# Varying a minibinder against type-4 uracil-DNA glycosylase

The target was a bacterial type-4 uracil-DNA glycosylase, a repair enzyme that removes uracil from DNA. The site spanned helices, strands and loops, mixing hydrophobic patches with many basic side chains.

Target sequence: MPTRKPPPLATLRRSARACRACDLWRPATQTVFGEGPGDARIVVIGEQAGDKEDLEGRPFVGPAGHLLDVVLEDVGIDRSSAYVTNVVKHFKFELRGKRRLHKRANAAEVAACLQWLDRELARIRPRIVVCLGSLAAKVVLGSGFRLMQRRGEWIERGEGQWAIATVHPAYVLRARIGARGEEEFARFRADLMKLRHPPA

Starting minibinder, 77 residues: DDPSSYRDPNYLFFDPAPIFLDTIRRNPGMTRKEFRAYLRKARRLIREFFPKMSKQALQDLMDEARAVFDEVEAARQ

In silico complex, binder last:
Amino acid sequence: MPTRKPPPLATLRRSARACRACDLWRPATQTVFGEGPGDARIVVIGEQAGDKEDLEGRPFVGPAGHLLDVVLEDVGIDRSSAYVTNVVKHFKFELRGKRRLHKRANAAEVAACLQWLDRELARIRPRIVVCLGSLAAKVVLGSGFRLMQRRGEWIERGEGQWAIATVHPAYVLRARIGARGEEEFARFRADLMKLRHPPA
Amino acid sequence: DDPSSYRDPNYLFFDPAPIFLDTIRRNPGMTRKEFRAYLRKARRLIREFFPKMSKQALQDLMDEARAVFDEVEAARQ
């Protein structure tokens, strides 16, 4: 007997709006749930909502999201056909003057928020899971996963599901602004190009 | 114990300026030709990915970058 599916994504999104499993909801504007078709073949998992995502209520709409869009378009992957989400669905920040400086979620905050990612994946059952950044990779592929050694590798997750991990697009963007950043952009592009030729 | 905030993957979401200026300081061997190419690239990337930076703020940053490069170049000699 197949396991009972979680509620439809729209129901999960509404329930996630009321989530108080950790304290991140207090300073955040809103929950930033995943976005995309419920039957998506590809799910893209980032690490956590940032400033623009918090304000707009949508994943990957800030500078890093724009870089992801540029690369996905370039390698021929239609973002609108993918489901895009983050491990942590609330923006965490500290104020520095007028700016909200992004802060990394701690282990307890991650653990409390994982229930939503688990339900997204169980509902969608994608063929391909793309992990962007070390947190996403470790959550999906195991706490011992070594992103910099294994980025760009296809890893079987069972039942016809495959995962691939690469660096977070925020890191790619910062590297590009640096004098030697075009090498990291090329590697990121090469990793995502593999989505055109997934394992059978 | 992460001492470099701008090189940390979690730091990148708010201000390209420190990254840009520090890159110039950390590469004192950059020729003037290489600097001009880098300046053009950085300006293009900042306009594309940080569209809320005003045209004046971007120009001020470019002027500051030129001043930093001149200082680094002079110290190399």

All structures and binding effects were computed, not measured, and may be mistaken. Each step made replacements in the binder's parent sequence, the best design up to that point.

## 1. p.Phe13Tyr + p.Phe14Lys

In a binder loop, Phe13 rested against target His102, while Phe14 had no steady partner. Per the model, the pair probably lowered affinity, and the parent sequence stayed. No reliable pose emerged, so contacts could not explain the decline.

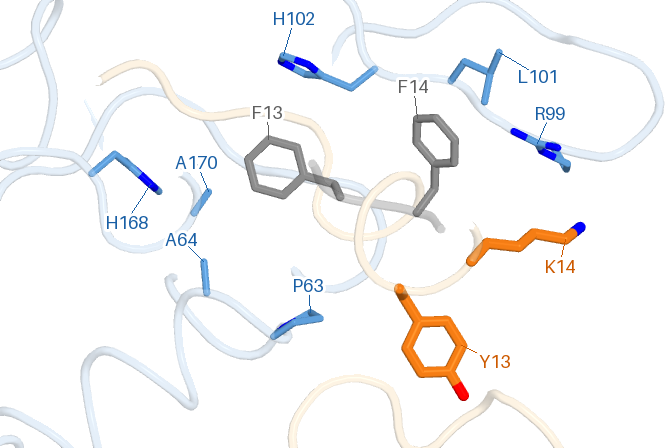
p.Phe13Tyr + p.Phe14Lys near target Arg99, His102 and His168, with old side chains gray, new ones orange and target residues blue. In every panel, a dashed line is a polar contact in that particular model; the text counts only contacts that most of the models share.

## 2. p.Tyr38Val + p.Phe49Trp

On binder helix 3, Tyr38 hydrogen-bonded to the target's Ile177 backbone, and Phe49 lay against target His66, Leu67 and Leu173. In this model, the replacements appeared to leave the binder far worse at binding. Its placement was uncertain. Valine cannot supply that hydrogen bond, and tryptophan may have been too bulky.

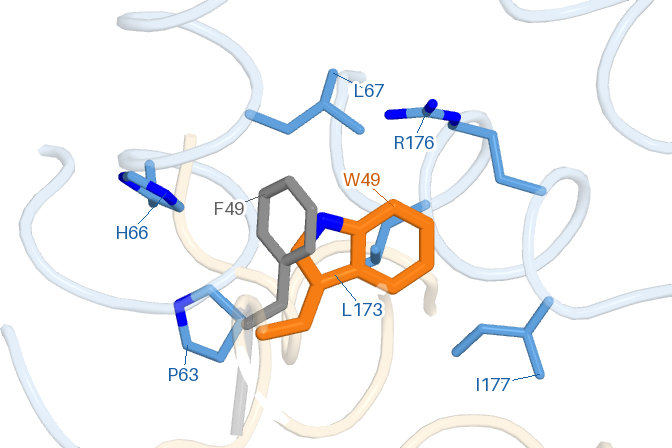
p.Phe49Trp, laid onto the parent's pose, near target His66, Leu67 and Leu173.

## 3. p.Asp15Lys + p.Phe49Met

The binder's loop residue Asp15 formed a salt bridge with target Arg99, and its Phe49 covered the leucine patch. The pair left the predicted hold much looser, with no dependable pose. Charge reversal beside arginine, loss of the flat ring, or both could have been responsible.

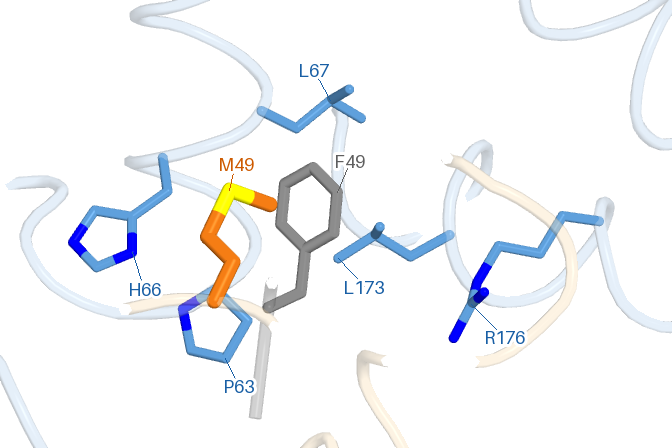
p.Phe49Met near target His66, Leu67 and Leu173.

## 4. p.Ile19Val + p.Lys52Asp

Ile19, on binder helix 2, touched target Arg174 and Ile177, while loop residue Lys52 sat near the target's own Lys52. Per the model, the pair probably boosted affinity, and it became the parent sequence. Val19 kept the same partners and Asp52 formed a salt bridge with the target lysine, although binder Tyr6 and Asp8 lost backbone hydrogen bonds to Arg174. Turning repulsion into attraction was a plausible cause, but neither replacement was tested alone.

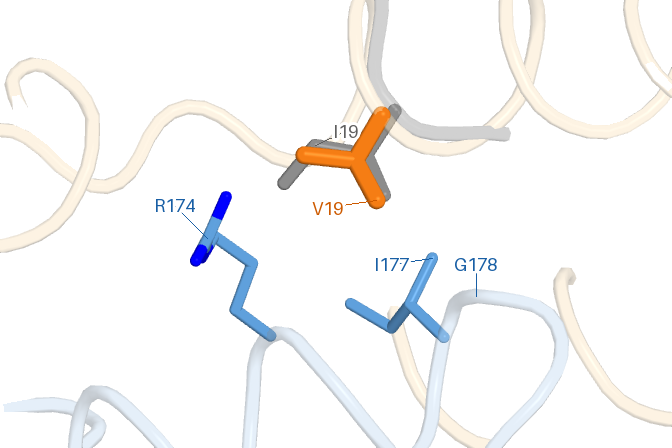
p.Ile19Val near target Arg174, Ile177 and Gly178.

## 5. p.Ser5Tyr + p.Asp15Tyr

Ser5, on binder helix 1, had no stable contact, and Asp15 paired with target Arg99. In this model, binding appeared no better or worse, so the parent sequence was retained. The pose shifted: both tyrosines touched target Leu101, and Tyr15 also met Arg99 and hydrogen-bonded to the Arg100 backbone. These contacts may have offset the lost salt bridge.

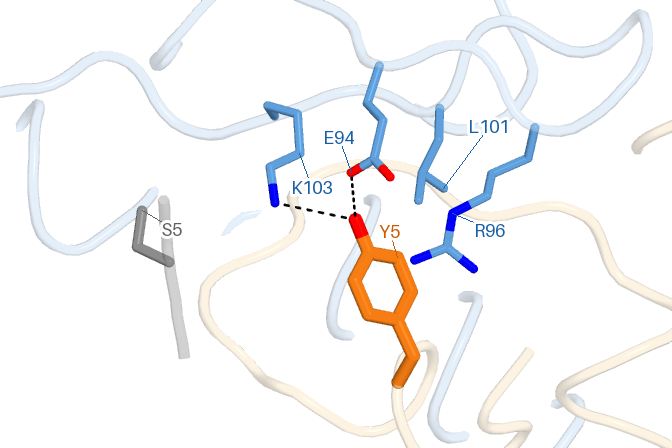
p.Ser5Tyr near target Leu101 and Lys103, with the old binder laid onto the new pose.

## 6. p.Phe50Arg

Phe50, in the loop after binder helix 3, nestled against target Pro63 and Leu173. The replacement left the predicted hold far looser. Arginine could not be placed reliably, but this single change suggested that the nonpolar patch suited a hydrophobic ring much more than a charge.

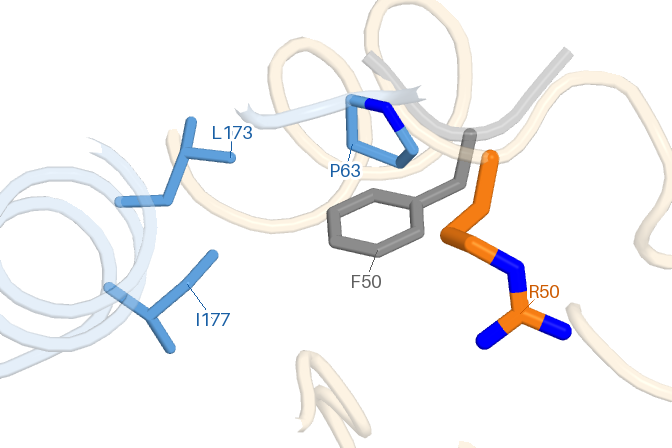
p.Phe50Arg near target Pro63, Leu173 and Ile177.

## 7. p.Ser4Ile + p.Val19Trp

Ser4, on binder helix 1, lacked a steady partner, while Val19 touched target Arg174 and Ile177. Per the model, the pair probably lowered affinity. Ile4 only grazed target Tyr171 and Arg174, and Trp19 kept Arg174 but lost Ile177. The large indole perhaps fitted less well than a compact branched side chain.

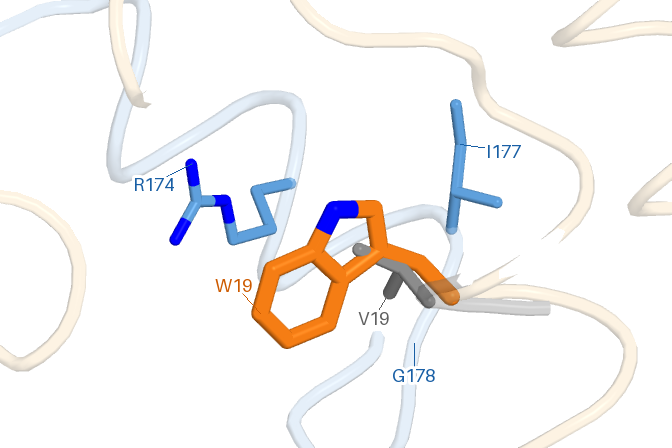
p.Val19Trp near target Arg174, Ile177 and Gly178.

## 8. p.Asp8Ala + p.Asp15Leu

In the parent sequence, loop residues Asp8 and Asp15 formed salt bridges with target Arg174 and Arg99, respectively. In this model, the variant appeared far worse at binding. It had no trustworthy pose, but removing both acids plausibly spoiled the charge match with this basic surface.

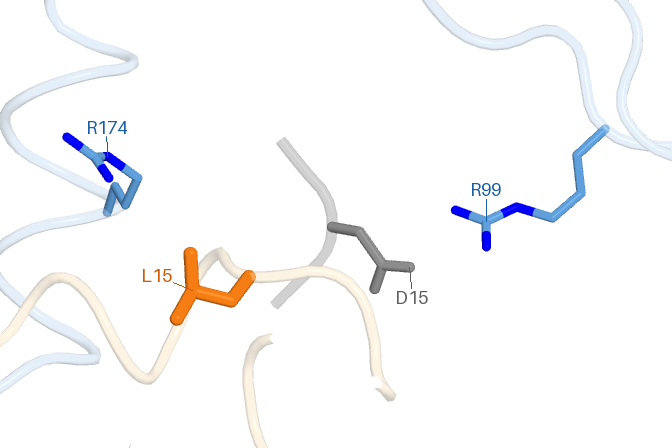
p.Asp15Leu, laid onto the parent's pose, with target Arg99 and Arg174.

## 9. p.Lys41Tyr + p.Phe49Gln

On binder helix 3, Lys41 hydrogen-bonded to the target's Arg176 backbone, and Phe49 contacted target His66, Leu67 and Leu173. The pair left the computed hold much looser and the pose unresolved. Polar glutamine probably covered the leucines poorly, though its effect was not isolated.

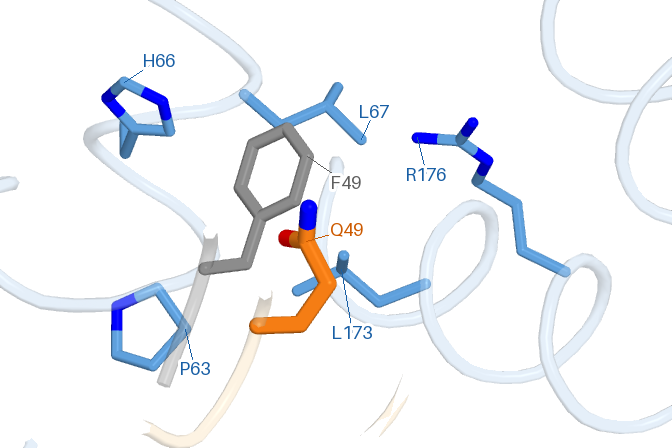
p.Phe49Gln near target His66, Leu67 and Leu173.

## 10. p.Ser4Phe + p.Val19Arg

Binder Ser4 made no lasting contact, whereas Val19 leaned on target Arg174 and Ile177. Per the model, the pair probably lowered affinity sharply. Without a reliable pose, repulsion between the new arginine and target Arg174 remained only a possible explanation.

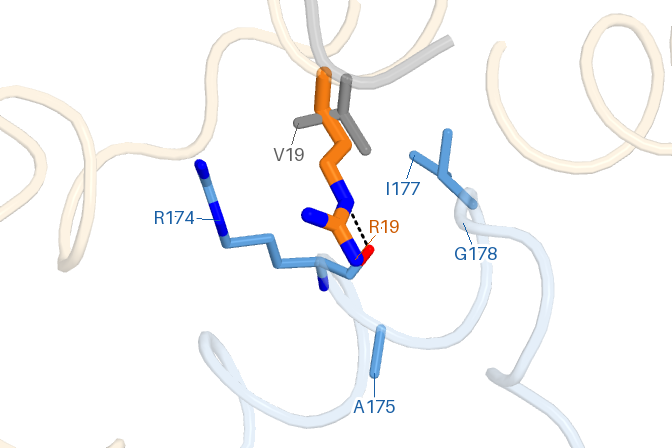
p.Val19Arg near target Arg174, Ala175 and Ile177.

## 11. p.Tyr11Trp + p.Phe49Glu

The binder's loop residue Tyr11 touched target His168, and its Phe49 occupied the leucine patch. In this model, the replacements appeared to make binding far worse. No convincing pose resulted. Burying a carboxylate against leucines would be costly, although tryptophan may also have contributed.

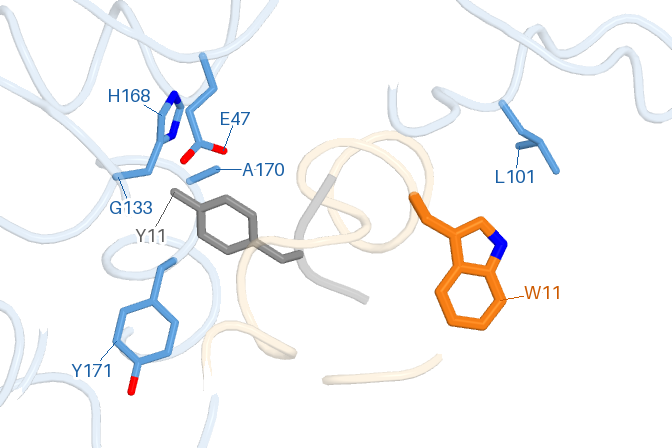
p.Tyr11Trp, laid onto the parent's pose, near target His168, Ala170 and Tyr171.

## 12. p.Phe13Glu

In the current parent sequence, Phe13 lay against target Arg99 and Leu101. The replacement left the predicted hold tighter and was carried forward. Glu13 contacted target Gly50, Asp51 and His102 and hydrogen-bonded to the Asp51 backbone. That bond, which a phenyl ring cannot make, apparently outweighed the like charge of nearby target Glu53.

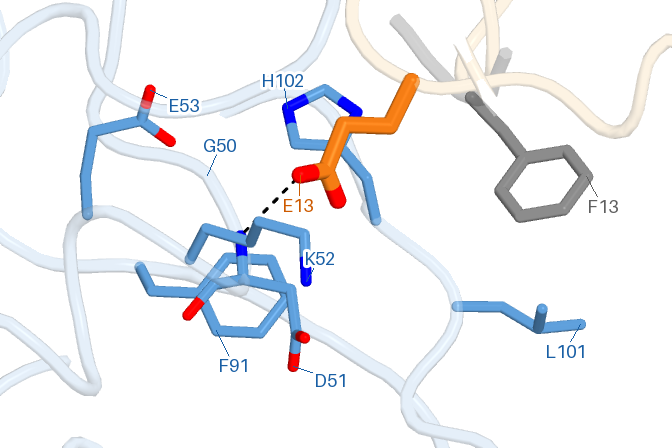
p.Phe13Glu near target Gly50, Asp51, Glu53 and His102.

## 13. p.Lys41Arg + p.Asp52Glu

Binder Lys41 bonded to the target's Arg176 backbone, and Asp52 paired with target Lys52. Per the model, these conservative replacements probably lowered affinity. Both interactions survived, but binder Glu13 lost its Gly50 contact and Asp51 bond, and binder Tyr6 lost a backbone bond to target Arg104. The longer side chains may have disturbed distant contacts.

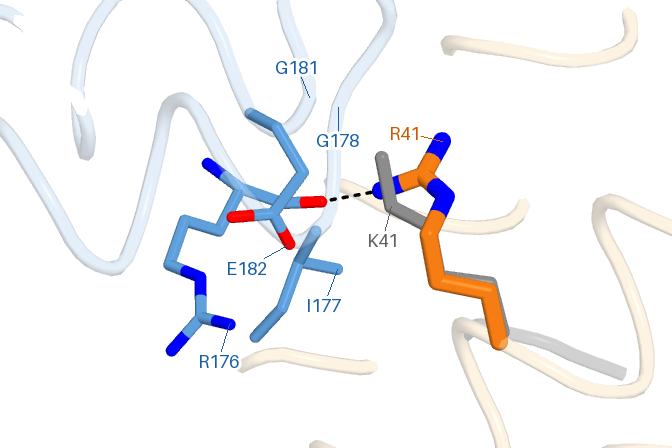
p.Lys41Arg near target Arg176, Gly178 and Glu182.

## 14. p.Glu13Asp + p.Phe20Val

Binder Glu13 bonded to the target's Asp51 backbone, while Phe20, on helix 2, merely brushed target Ile177. In this model, the pair appeared to improve binding, and it became the parent sequence. Asp13 kept the bond despite Asp51's like charge, and Val20 remained marginal. Binder Tyr11 moved from target His168 and Tyr171 to His102 and Arg104, and Ser4 replaced Tyr6 in bonding to Arg104. The shorter acid perhaps reseated the loop, though Val20 could have helped.

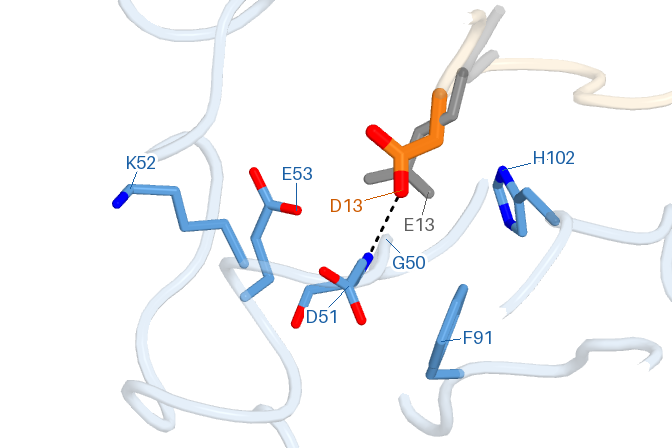
p.Glu13Asp near target Asp51, Glu53 and His102.

## 15. p.Tyr11Arg + p.Lys41Tyr

Binder Tyr11 now hydrogen-bonded to target Glu47 and Arg104 and touched Gln48 and His102, while Lys41 held the target's Arg176 backbone. The pair left the modelled hold looser. In a shifted pose, Tyr41 kept its bond and added target Glu182, but Arg11 moved to target Arg174, and the binder's N-terminus lost contacts. Losing the Tyr11 network probably cost more than the new contacts returned.

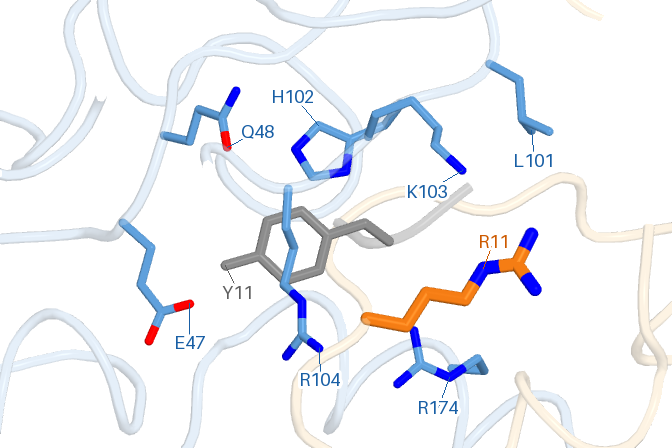
p.Tyr11Arg with target Glu47, His102, Arg104 and Arg174.

## 16. p.Asp13Gly + p.Val19Arg

Binder Asp13 engaged target Asp51 and His102, and Val19 met target Arg174 and Ile177. Per the model, the pair probably lowered affinity greatly. Gly13 scarcely reached His102, and Arg19 bonded to the Arg174 backbone but sat near its positive charge. A lost loop anchor and added repulsion could both have mattered.

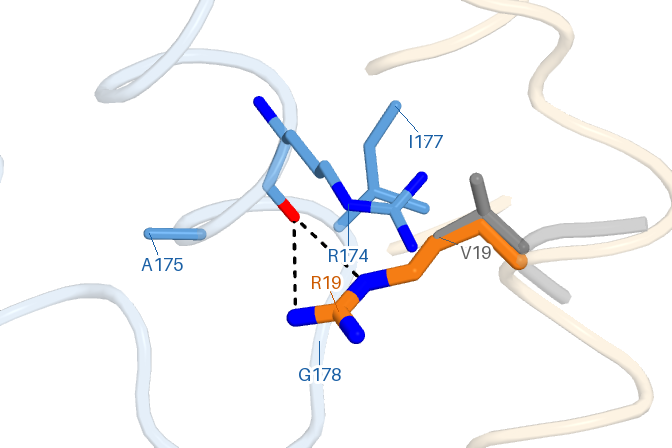
p.Val19Arg near target Arg174, Ile177 and Gly178.

## 17. p.Asp13Asn

Binder Asp13 hydrogen-bonded to the target's Asp51 backbone and touched His102. In this model, the replacement appeared to leave the binder worse at binding. Asn13 retained only His102, and neighbouring Tyr11 and Leu12 lost hydrogen bonds to the target. Because the amide is similar in size, the carboxylate itself seemed important, perhaps as a stronger hydrogen-bond acceptor.

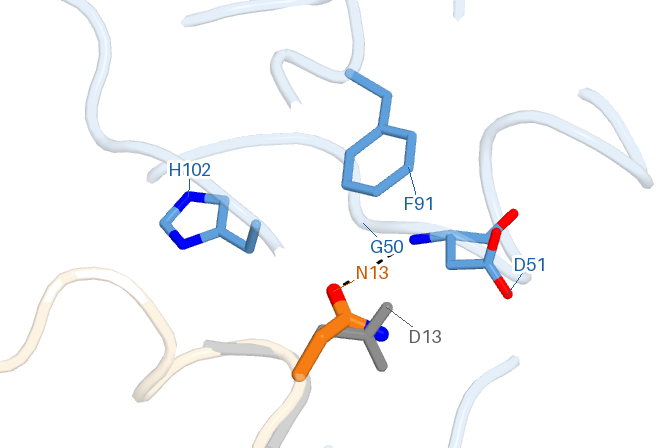
p.Asp13Asn near target Gly50, Asp51 and His102.

## The resulting design and what the target favored

The best design came from step 14 and carried p.Phe13Asp + p.Ile19Val + p.Phe20Val + p.Lys52Asp. It was predicted to bind far better than the start, with a confidently modelled interface.

Final sequence: DDPSSYRDPNYLDFDPAPVVLDTIRRNPGMTRKEFRAYLRKARRLIREFFPDMSKQALQDLMDEARAVFDEVEAARQ

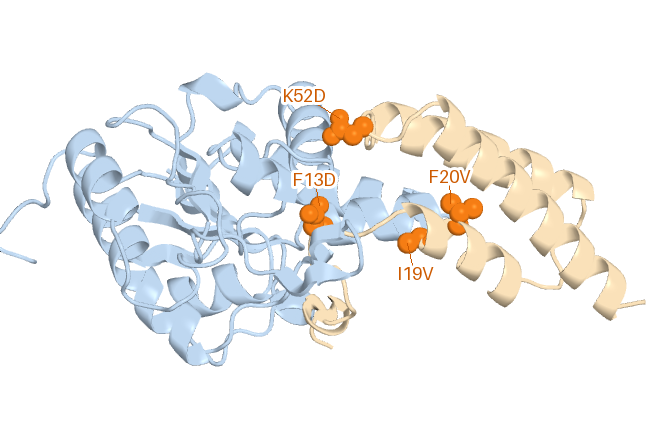
The final complex, with the target pale blue, the binder pale orange and side chains differing from the start as orange spheres.

The predictions favored phenylalanines at binder positions 49 and 50, covering the hydrophobic surface around target Pro63, Leu67 and Leu173, although position 49 was never changed alone. A compact hydrophobic residue at 19 suited target Arg174 and Ile177, while binder Tyr38 and Lys41 supplied hydrogen bonds to the nearby target backbone.

In the binder's loops, the predictions favored tyrosine at 11, a carboxylate at 13 for the target's Asp51 backbone, and aspartate at 52 opposite target Lys52. They disfavored arginine at 50 and asparagine at 13. On the less certain evidence of paired replacements, they also argued against replacing Phe49, putting bulky or positive residues at 19, and removing the acids at 8 and 15 together.